# Mutating a minibinder against an HTH domain-containing protein

Target, an HTH domain-containing protein: MGTFISTKGRYAIRFLIDLAEHADEERIPLKDVAERQKISLKYLETFMPSLVKAGLVSGSHGKGGGYSLLRSPSQIMIGTVLRVTEGSIATVACLENGGVECERAAYCKTLPMWRKLDSLITEYLDSVSLQDLIDGTSTEQAPCPFDILPEDSSQL

Starting binder: DDEEKSDRELYRLLEERLRILNNPSSRREAAVAFIEIYQILKLMAKRSSADSPLREIILEPLELFRQIADIIFLPRDARYRKKKRKKN

The two are predicted to dock like this:
Amino acid sequence: MGTFISTKGRYAIRFLIDLAEHADEERIPLKDVAERQKISLKYLETFMPSLVKAGLVSGSHGKGGGYSLLRSPSQIMIGTVLRVTEGSIATVACLENGGVECERAAYCKTLPMWRKLDSLITEYLDSVSLQDLIDGTSTEQAPCPFDILPEDSSQL
Amino acid sequence: DDEEKSDRELYRLLEERLRILNNPSSRREAAVAFIEIYQILKLMAKRSSADSPLREIILEPLELFRQIADIIFLPRDARYRKKKRKKN
């Protein structure tokens, strides 16, 4: 069975971006990130041990504590963050067993494509850094997926 | 013109976009390819009947792409603009 990206993965990435954007501070209290990002402090605390264990951040929670990035944002790959927080990057798990049944020839013919897709998603996420997300909304050329839909707008 | 494309053509387009995603010439090209893959998957899911076993196979990658798009594209413009204003 495949693993979908949960709220944990999304919030971990937003947390790391916030640390990167405030990197001129020595250590950033988790409460400050919670307030800026509109994420519950209790929820942030649930995945801090995983990020510390993975060597992505250093610091501690508690009175007088705080966190900072341990690696440059250009060295933190999104695939790495998602594996730390989700266990595995998403997989289309039904594809591992040949689909629903082998008697369904249409599924068998398309299964190699779906396995390729899973591999490419993994490779893509391992090629996108935290810095790319920080920089990827350059005002001149940044794509907005919801503003560029000339062919699909009439079909939804 | 997505109403005139055959299923065979959709699979071919999907393969082309996957090749681009695997070896993009720029970050913009990768982002466009990713969006196009998402739209192709949406169309394939829409064309499949509610009873079709193929629909279930398509829905998993479709949901995955939606979740990745939420990470990569949403809501970075607002945060980027705030950072830019502070630096001005």
């Amino acid at each position: 069975m495949g693993t979908f990206i949960s709220t944990k993965g999304r919030y971990a990435i937003r947390f790391l971006i916030d640390l990167a954007e405030h990197a001129d501070e020595e250590r950033i209290p988790l409460k400050d990130v919670a307030e800026r990002q509109k994420i519950s402090l209790k929820y942030l605390e649930t995945f801090m041990p995983s990020l510390v264990k993975a060597g992505l951040v250093s610091g501690s929670h508690g009175k007088g504590g705080g966190y900072s990035l341990l690696r440059s944002p250009s060295q933190i790959m999104i695939g790495t963050v998602l594996r730390v927080t989700e266990g595995s990057i998403a997989t289309v798990a039904c594809l591992e067993n040949g689909g629903v049944e082998c008697e369904r020839a249409a599924y068998c013919k398309t299964l190699p494509m779906w396995r390729k897709l899973d591999s490419l998603i993994t490779e893509y996420l391992d090629s996108v850094s935290l810095q790319d997300l920080i920089d990827g909304t350059s005002t001149e050329q940044a794509p907005c997926p919801f503003d560029i839909l000339p062919e699909d707008s009439s079909q939804l | 013109d997505d109403e005139e494309k055959s299923d065979r053509e959709l699979y071919r387009l999907l393969e082309e976009r996957l090749r681009i995603l695997n070896n993009p010439s720029s970050r913009r090209e990768a982002a466009v390819a990713f969006i196009e893959i998402y739209q192709i998957l949406k169309l394939m899911a829409k064309r499949s009947s509610a009873d079709s076993p193929l629909r279930e196979i398509i829905l998993e990658p479709l949901e995955l792409f939606r979740q990745i798009a939420d990470i990569i594209f949403l809501p970075r413009d607002a945060r980027y603009r705030k950072k830019k204003r502070k630096k001005n």

All structures and all effects on binding described here are computed, not measured.

## Helices 1 and 2

N22->S in the binder: keep or toss, binding-wise?

Prediction: Keep; binding is expected to improve. The starting binder has no reliable placement on the target, whereas this mutant docks with S22, in helix 1, against target L120. The smaller side chain may let the helix approach this nonpolar surface more easily. This mutant becomes the working design.

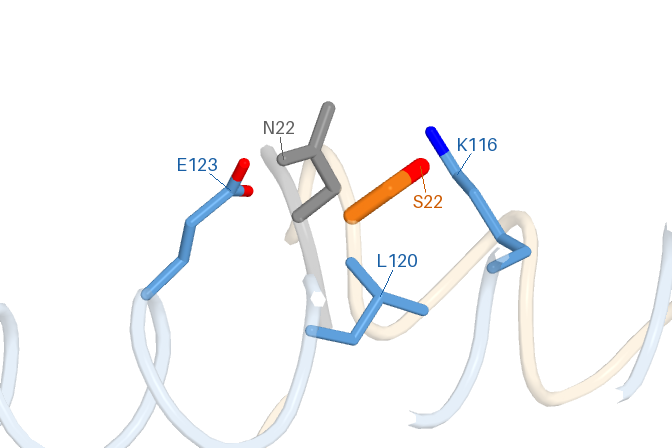
N22->S near target K116, L120 and E123, with the old side chain gray, the new one orange and target residues blue. Throughout, dashed lines are the polar contacts of just the one model drawn; the text counts only contacts that most of the models share.

Which direction does binding move with L41->A?

Prediction: Steeply downward. In helix 2, L41 rests against target W114, and with alanine the binder no longer docks convincingly. A methyl group is probably too short to cover the broad indole ring, so L41 stays.

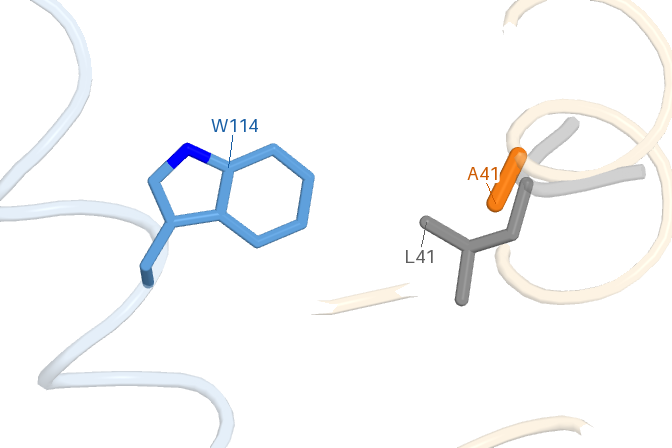
L41->A beside target W114, with the mutant laid onto the earlier design's pose.

What would you expect F34->H to do to the strength of binding, if anything?

Prediction: Probably weaken it. F34, also in helix 2, lies against target Y124, and histidine leaves the binder's placement uncertain. Histidine is aromatic but smaller and more polar, which suggests that a ring alone is not enough here. F34 stays.

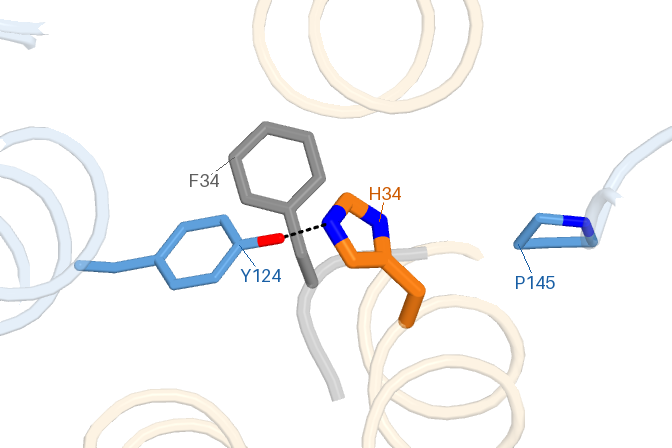
F34->H with target Y124 and P145.

What verdict would you give V32->A for binding the target?

Prediction: Neutral; modelled binding is flat. Neither residue at this helix 2 position touches the target consistently, so trimming it plausibly costs little. The binder shifts and brings its M44 onto target W114, without clear benefit. V32 stays.

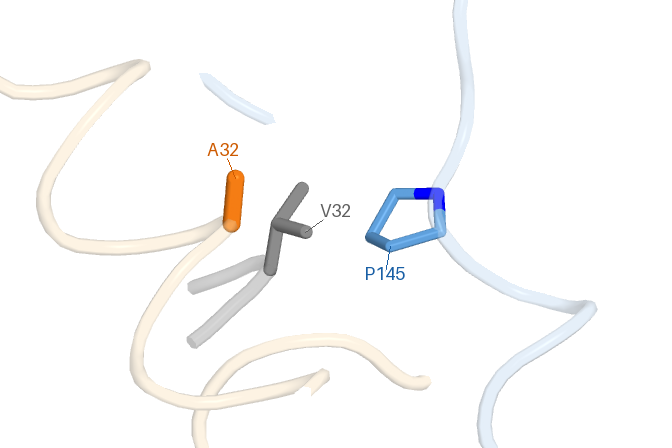
V32->A near target P145.

Does L18->M reduce binding to the target?

Prediction: No, it greatly increases computed binding. In helix 1, L18 meets target L117 and L120; methionine keeps both and reaches M113 and K116 as well. Its longer, flexible side chain seems to fit along more of the target helix. As the binder resettles, its Q39 meets target I148 and its S22 leaves target L120. M18 joins the working design.

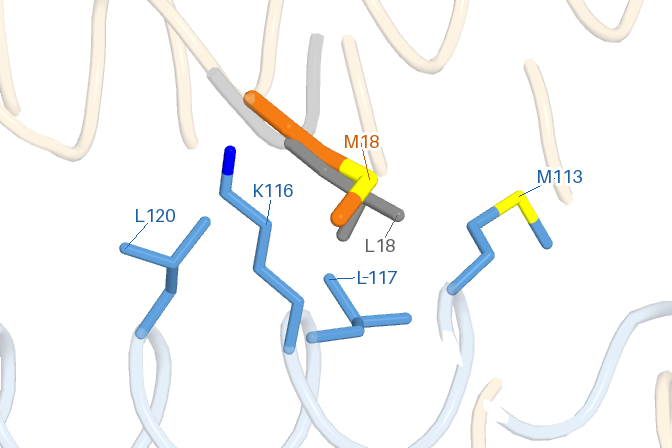
L18->M with target M113, K116, L117 and L120.

## Helices 2 and 3

Would ordering E36->Q/Q67->E give me a better binder than I have now?

Prediction: Yes, a better binder is expected. In helix 2, E36 has no lasting partner, while Q36 hydrogen-bonds to the backbone of target P143 and leans on P145. In helix 3, Q67 already touches target I5 and hydrogen-bonds to its backbone; E67 does both with target F4 too.

The binder also moves, placing its L13 on target L149 and its R17 on target I148, while its Q39 trades I148 for P145. Added backbone bonds may help secure both target loops, but neither mutation can be credited alone. Both are carried forward.

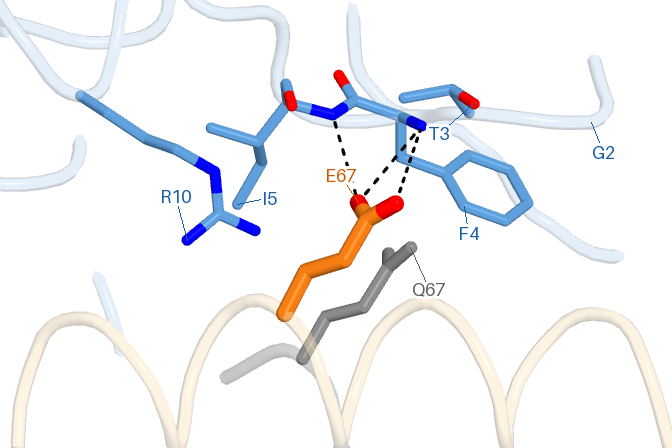
Q67->E with target G2, T3, F4, I5 and R10.

V32->D/I71->P: keep or toss?

Prediction: Toss; predicted binding is far worse. I71 in helix 3 nestles among target I5, R10 and I13, and proline gives up all of them. V32, which now rests on target P143, becomes an aspartate that only grazes it.

In the altered pose, binder L64 leaves target F4 and binder E67 nears the like charge of target E86. New contacts, including a salt bridge from binder D70 to target R10, do not compensate. Proline probably distorts the helix as well, though the two mutations' effects cannot be separated.

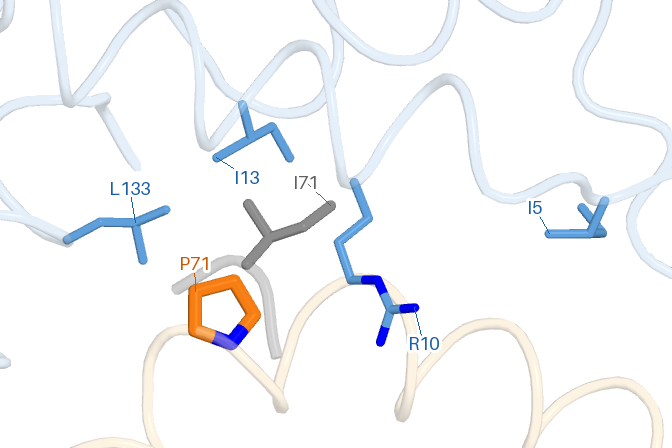
I71->P with target I5, R10, I13 and L133.

Which way does binding move with R27->K?

Prediction: Nowhere; it stays about flat. Both side chains at this helix 2 position lie against target D132 and form a salt bridge with it, so either positive group appears adequate. Binder L13 and R17 lose their target contacts at no evident cost. R27 stays.

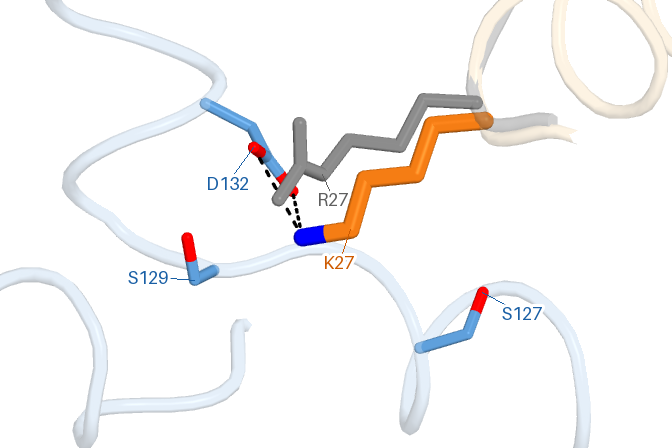
R27->K with target S127, S129 and D132.

What would you expect L64->N to do to binding?

Prediction: Probably weaken it severely. From helix 3, L64 fills a largely hydrophobic pocket formed by target F4, I5, I89, T91 and I121. Asparagine retains only F4, and its amide is likely a poor match for such oily surroundings. The binder also shifts, losing contacts that include its E15 with target M113 and its M44 with target W114. L64 stays.

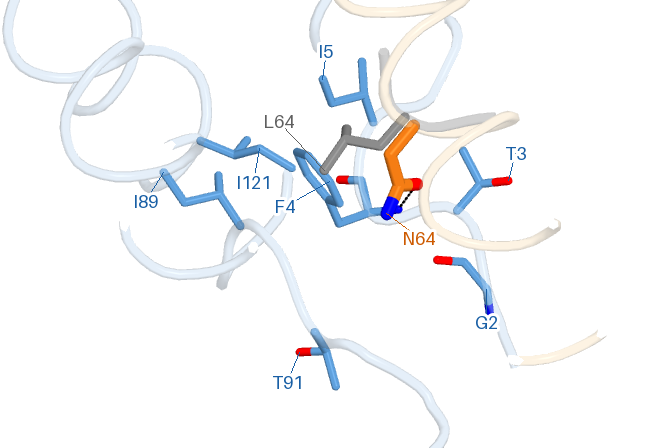
L64->N with target residues including F4, I5, I89, T91 and I121.

## Helices 1 and 4

What is your verdict on L10->F?

Prediction: Neutral; expected binding is level. L10 in helix 1 touches target F146, whereas phenylalanine meets target L156 in a shifted pose that parts binder R17 from target I148. One nonpolar contact with the target's tail seems simply to replace another. L10 stays.

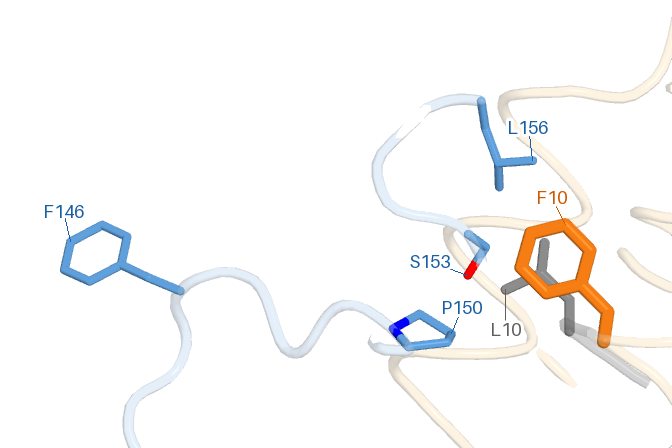
L10->F with target F146, P150, S153 and L156.

Does K5->H reduce binding?

Prediction: No, computed binding holds. This position, early in helix 1, has no regular target partner with either side chain, which probably explains its tolerance. Elsewhere, binder R28 gains target Q141 and binder R17 loses target I148. K5 stays.

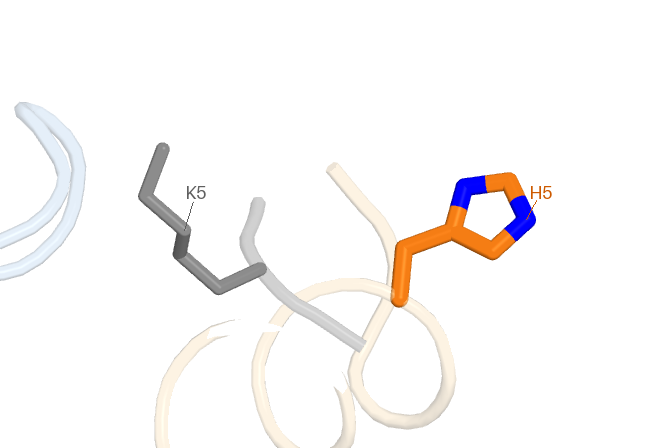
K5->H, with the old binder laid onto the new pose and no target residue near enough to draw.

Would ordering Y80->W give me a better binder?

Prediction: No, an equivalent one is expected. Y80 in helix 4 only brushes target R14, R36 and Q37, and tryptophan finds no stable contact, so its larger ring apparently has nothing to cover. Binder L13, R17 and Q39 slip off the target's tail without a clear penalty. Y80 stays.

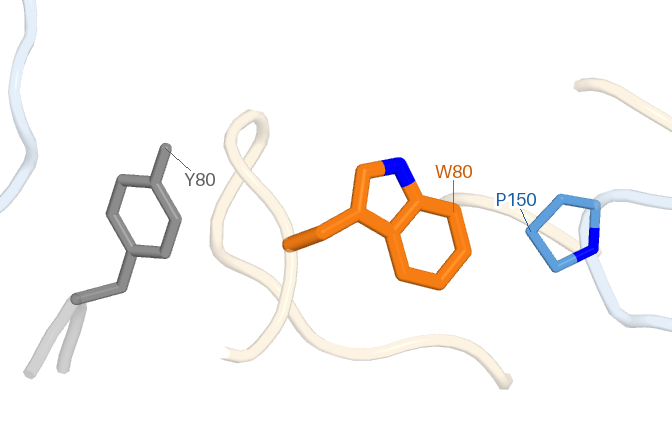
Y80->W near target P150, with the old binder laid onto the new pose.

## Around target W114 and the target's tail

I58->M: keep or toss, binding-wise?

Prediction: Toss; modelled binding worsens. Both residues reach target W114 from helix 3, so the local contact does not explain the drop. The binder does move, separating its L13, E15 and R17 from target L149, M113 and I148, respectively. The stiffer, branched isoleucine may hold the helices in a better arrangement.

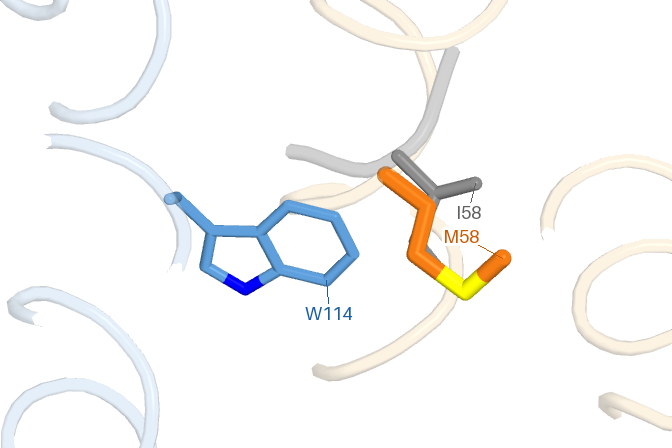
I58->M beside target W114.

Which direction does binding move with P61->F/E63->M?

Prediction: Nowhere; it is roughly unchanged. Both sites lie in helix 3. P61 touches target T91 and W114, while F61 spreads across V92, L95, W114, L117, D118 and I121. M63 keeps the contact that E63 makes with target F4 and adds target M1.

Binder E56 and F73 also gain target C94 and P145, respectively, as binder L13, R17 and Q39 leave the tail. The contacts do not show why the broader packing brings no net gain. The pair is not carried forward.

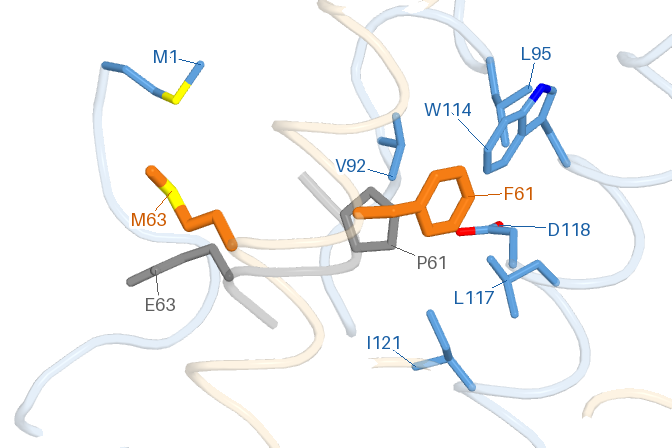
P61->F/E63->M with target M1, V92, L95, W114, L117, D118 and I121.

What, if anything, would you expect E9->P to do to binding strength?

Prediction: Probably weaken it. Neither residue has a persistent target contact, so the effect is likely indirect: proline lacks the backbone NH used in helical hydrogen bonding and may disturb helix 1. The binder's contacts with the target's tail rearrange, and a new salt bridge between binder D70 and target R10 does not rescue it. E9 stays.

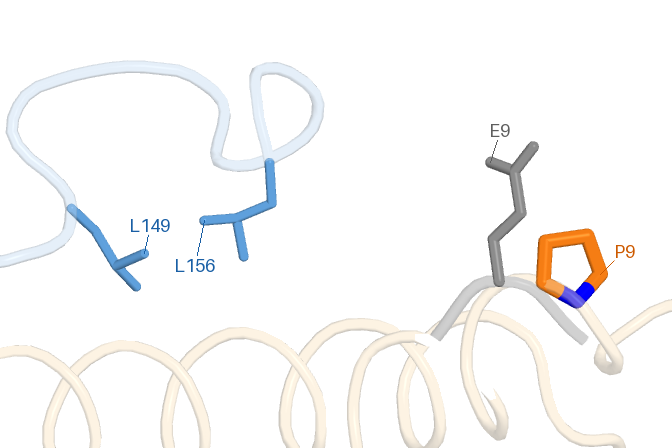
E9->P with target L149 and L156.

What verdict would you give P61->F on its own?

Prediction: Favourable; predicted binding goes up. Where proline meets only target T91 and W114, phenylalanine again reaches V92, L95, W114, L117, D118 and I121. The ring probably fills this mostly hydrophobic hollow, and removing proline may also steady helix 3. Binder E60 gains target A93, while binder L13, R17 and I57 lose target L149, I148 and Y107, respectively.

The earlier double mutant differs only by E63->M, so that mutation appears to cancel the benefit. F61 joins the working design, with E63 retained.

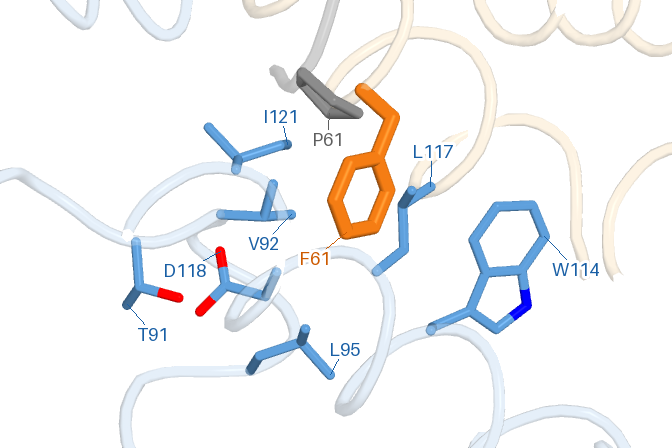
P61->F with target T91, V92, L95, W114, L117, D118 and I121.

## The edge of helix 2

Does A31->F reduce binding to the target?

Prediction: No, binding is expected to hold. A31 skims target Y124, and phenylalanine makes only glancing contact with Y124 and S138, suggesting that it finds no pocket. Binder Y11, L74 and P75 pick up target W114, R14 and L133, respectively, without a net gain. A31 stays.

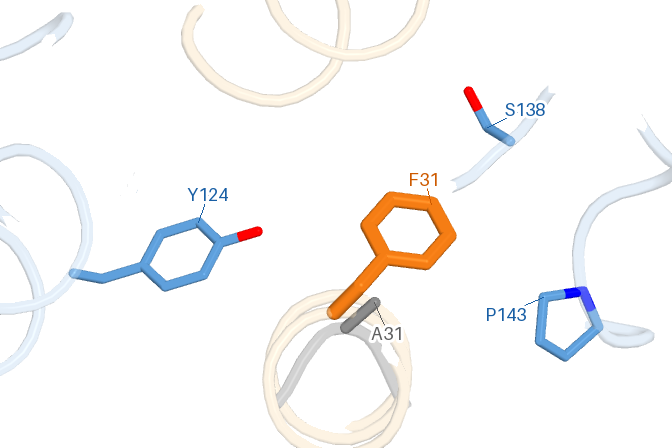
A31->F with target Y124, S138 and P143.

Would ordering Q36->F give me a better binder than the working design?

Prediction: No, a comparable one. In the current pose Q36 rests on target I148, whereas phenylalanine scarcely reaches target L156. New contacts from binder Y11, R28 and V32 to target W114, Q141 and A142, respectively, may offset that loss. Q36 stays.

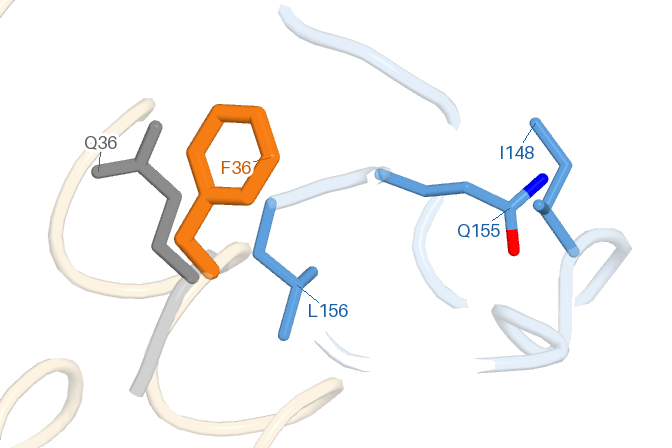
Q36->F with target I148, Q155 and L156.

## The whole interface

The best design carries L18->M/N22->S/E36->Q/P61->F/Q67->E. It has a confidently modelled interface and is predicted to bind far better than the starting binder.

Its sequence: DDEEKSDRELYRLLEERMRILSNPSSRREAAVAFIQIYQILKLMAKRSSADSPLREIILEFLELFREIADIIFLPRDARYRKKKRKKN

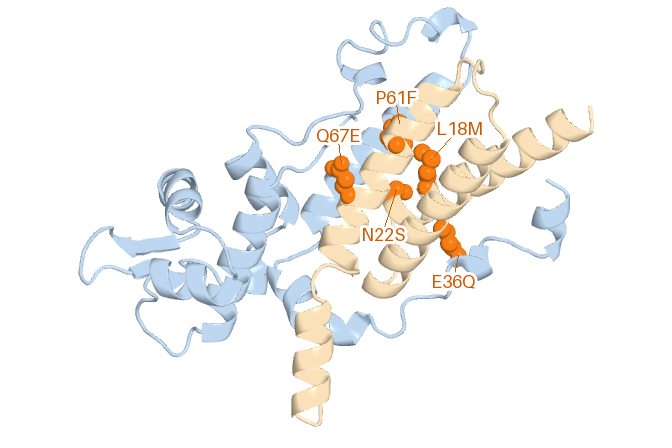
The final complex, with the target pale blue, the binder pale orange and side chains that differ from the start as orange spheres.

Above all, the predictions favor hydrophobic cover for the target's helical face from M113 to Y124. On the binder, that means flexible methionine at 18, phenylalanine at 34 and 61, leucine at 41 and branched isoleucine at 58. Binder L64 and I71 extend this nonpolar surface toward target F4, I5 and I13.

Around that core, they favor a small serine at binder position 22 and accept either arginine or lysine at 27, opposite target D132. Binder Q36 and E67 are favored as a pair, with E67 hydrogen-bonding to the backbone of target F4 and I5. Alongside F61, glutamate is preferred to methionine at 63.

The predictions argue against shrinking the core side chains or making them polar, and against introducing proline into a helix, even where it does not touch the target. Larger aromatic rings at the binder's peripheral positions 10, 31, 36 and 80 bring no expected gain; added bulk seems to pay where a hydrophobic surface is there to receive it.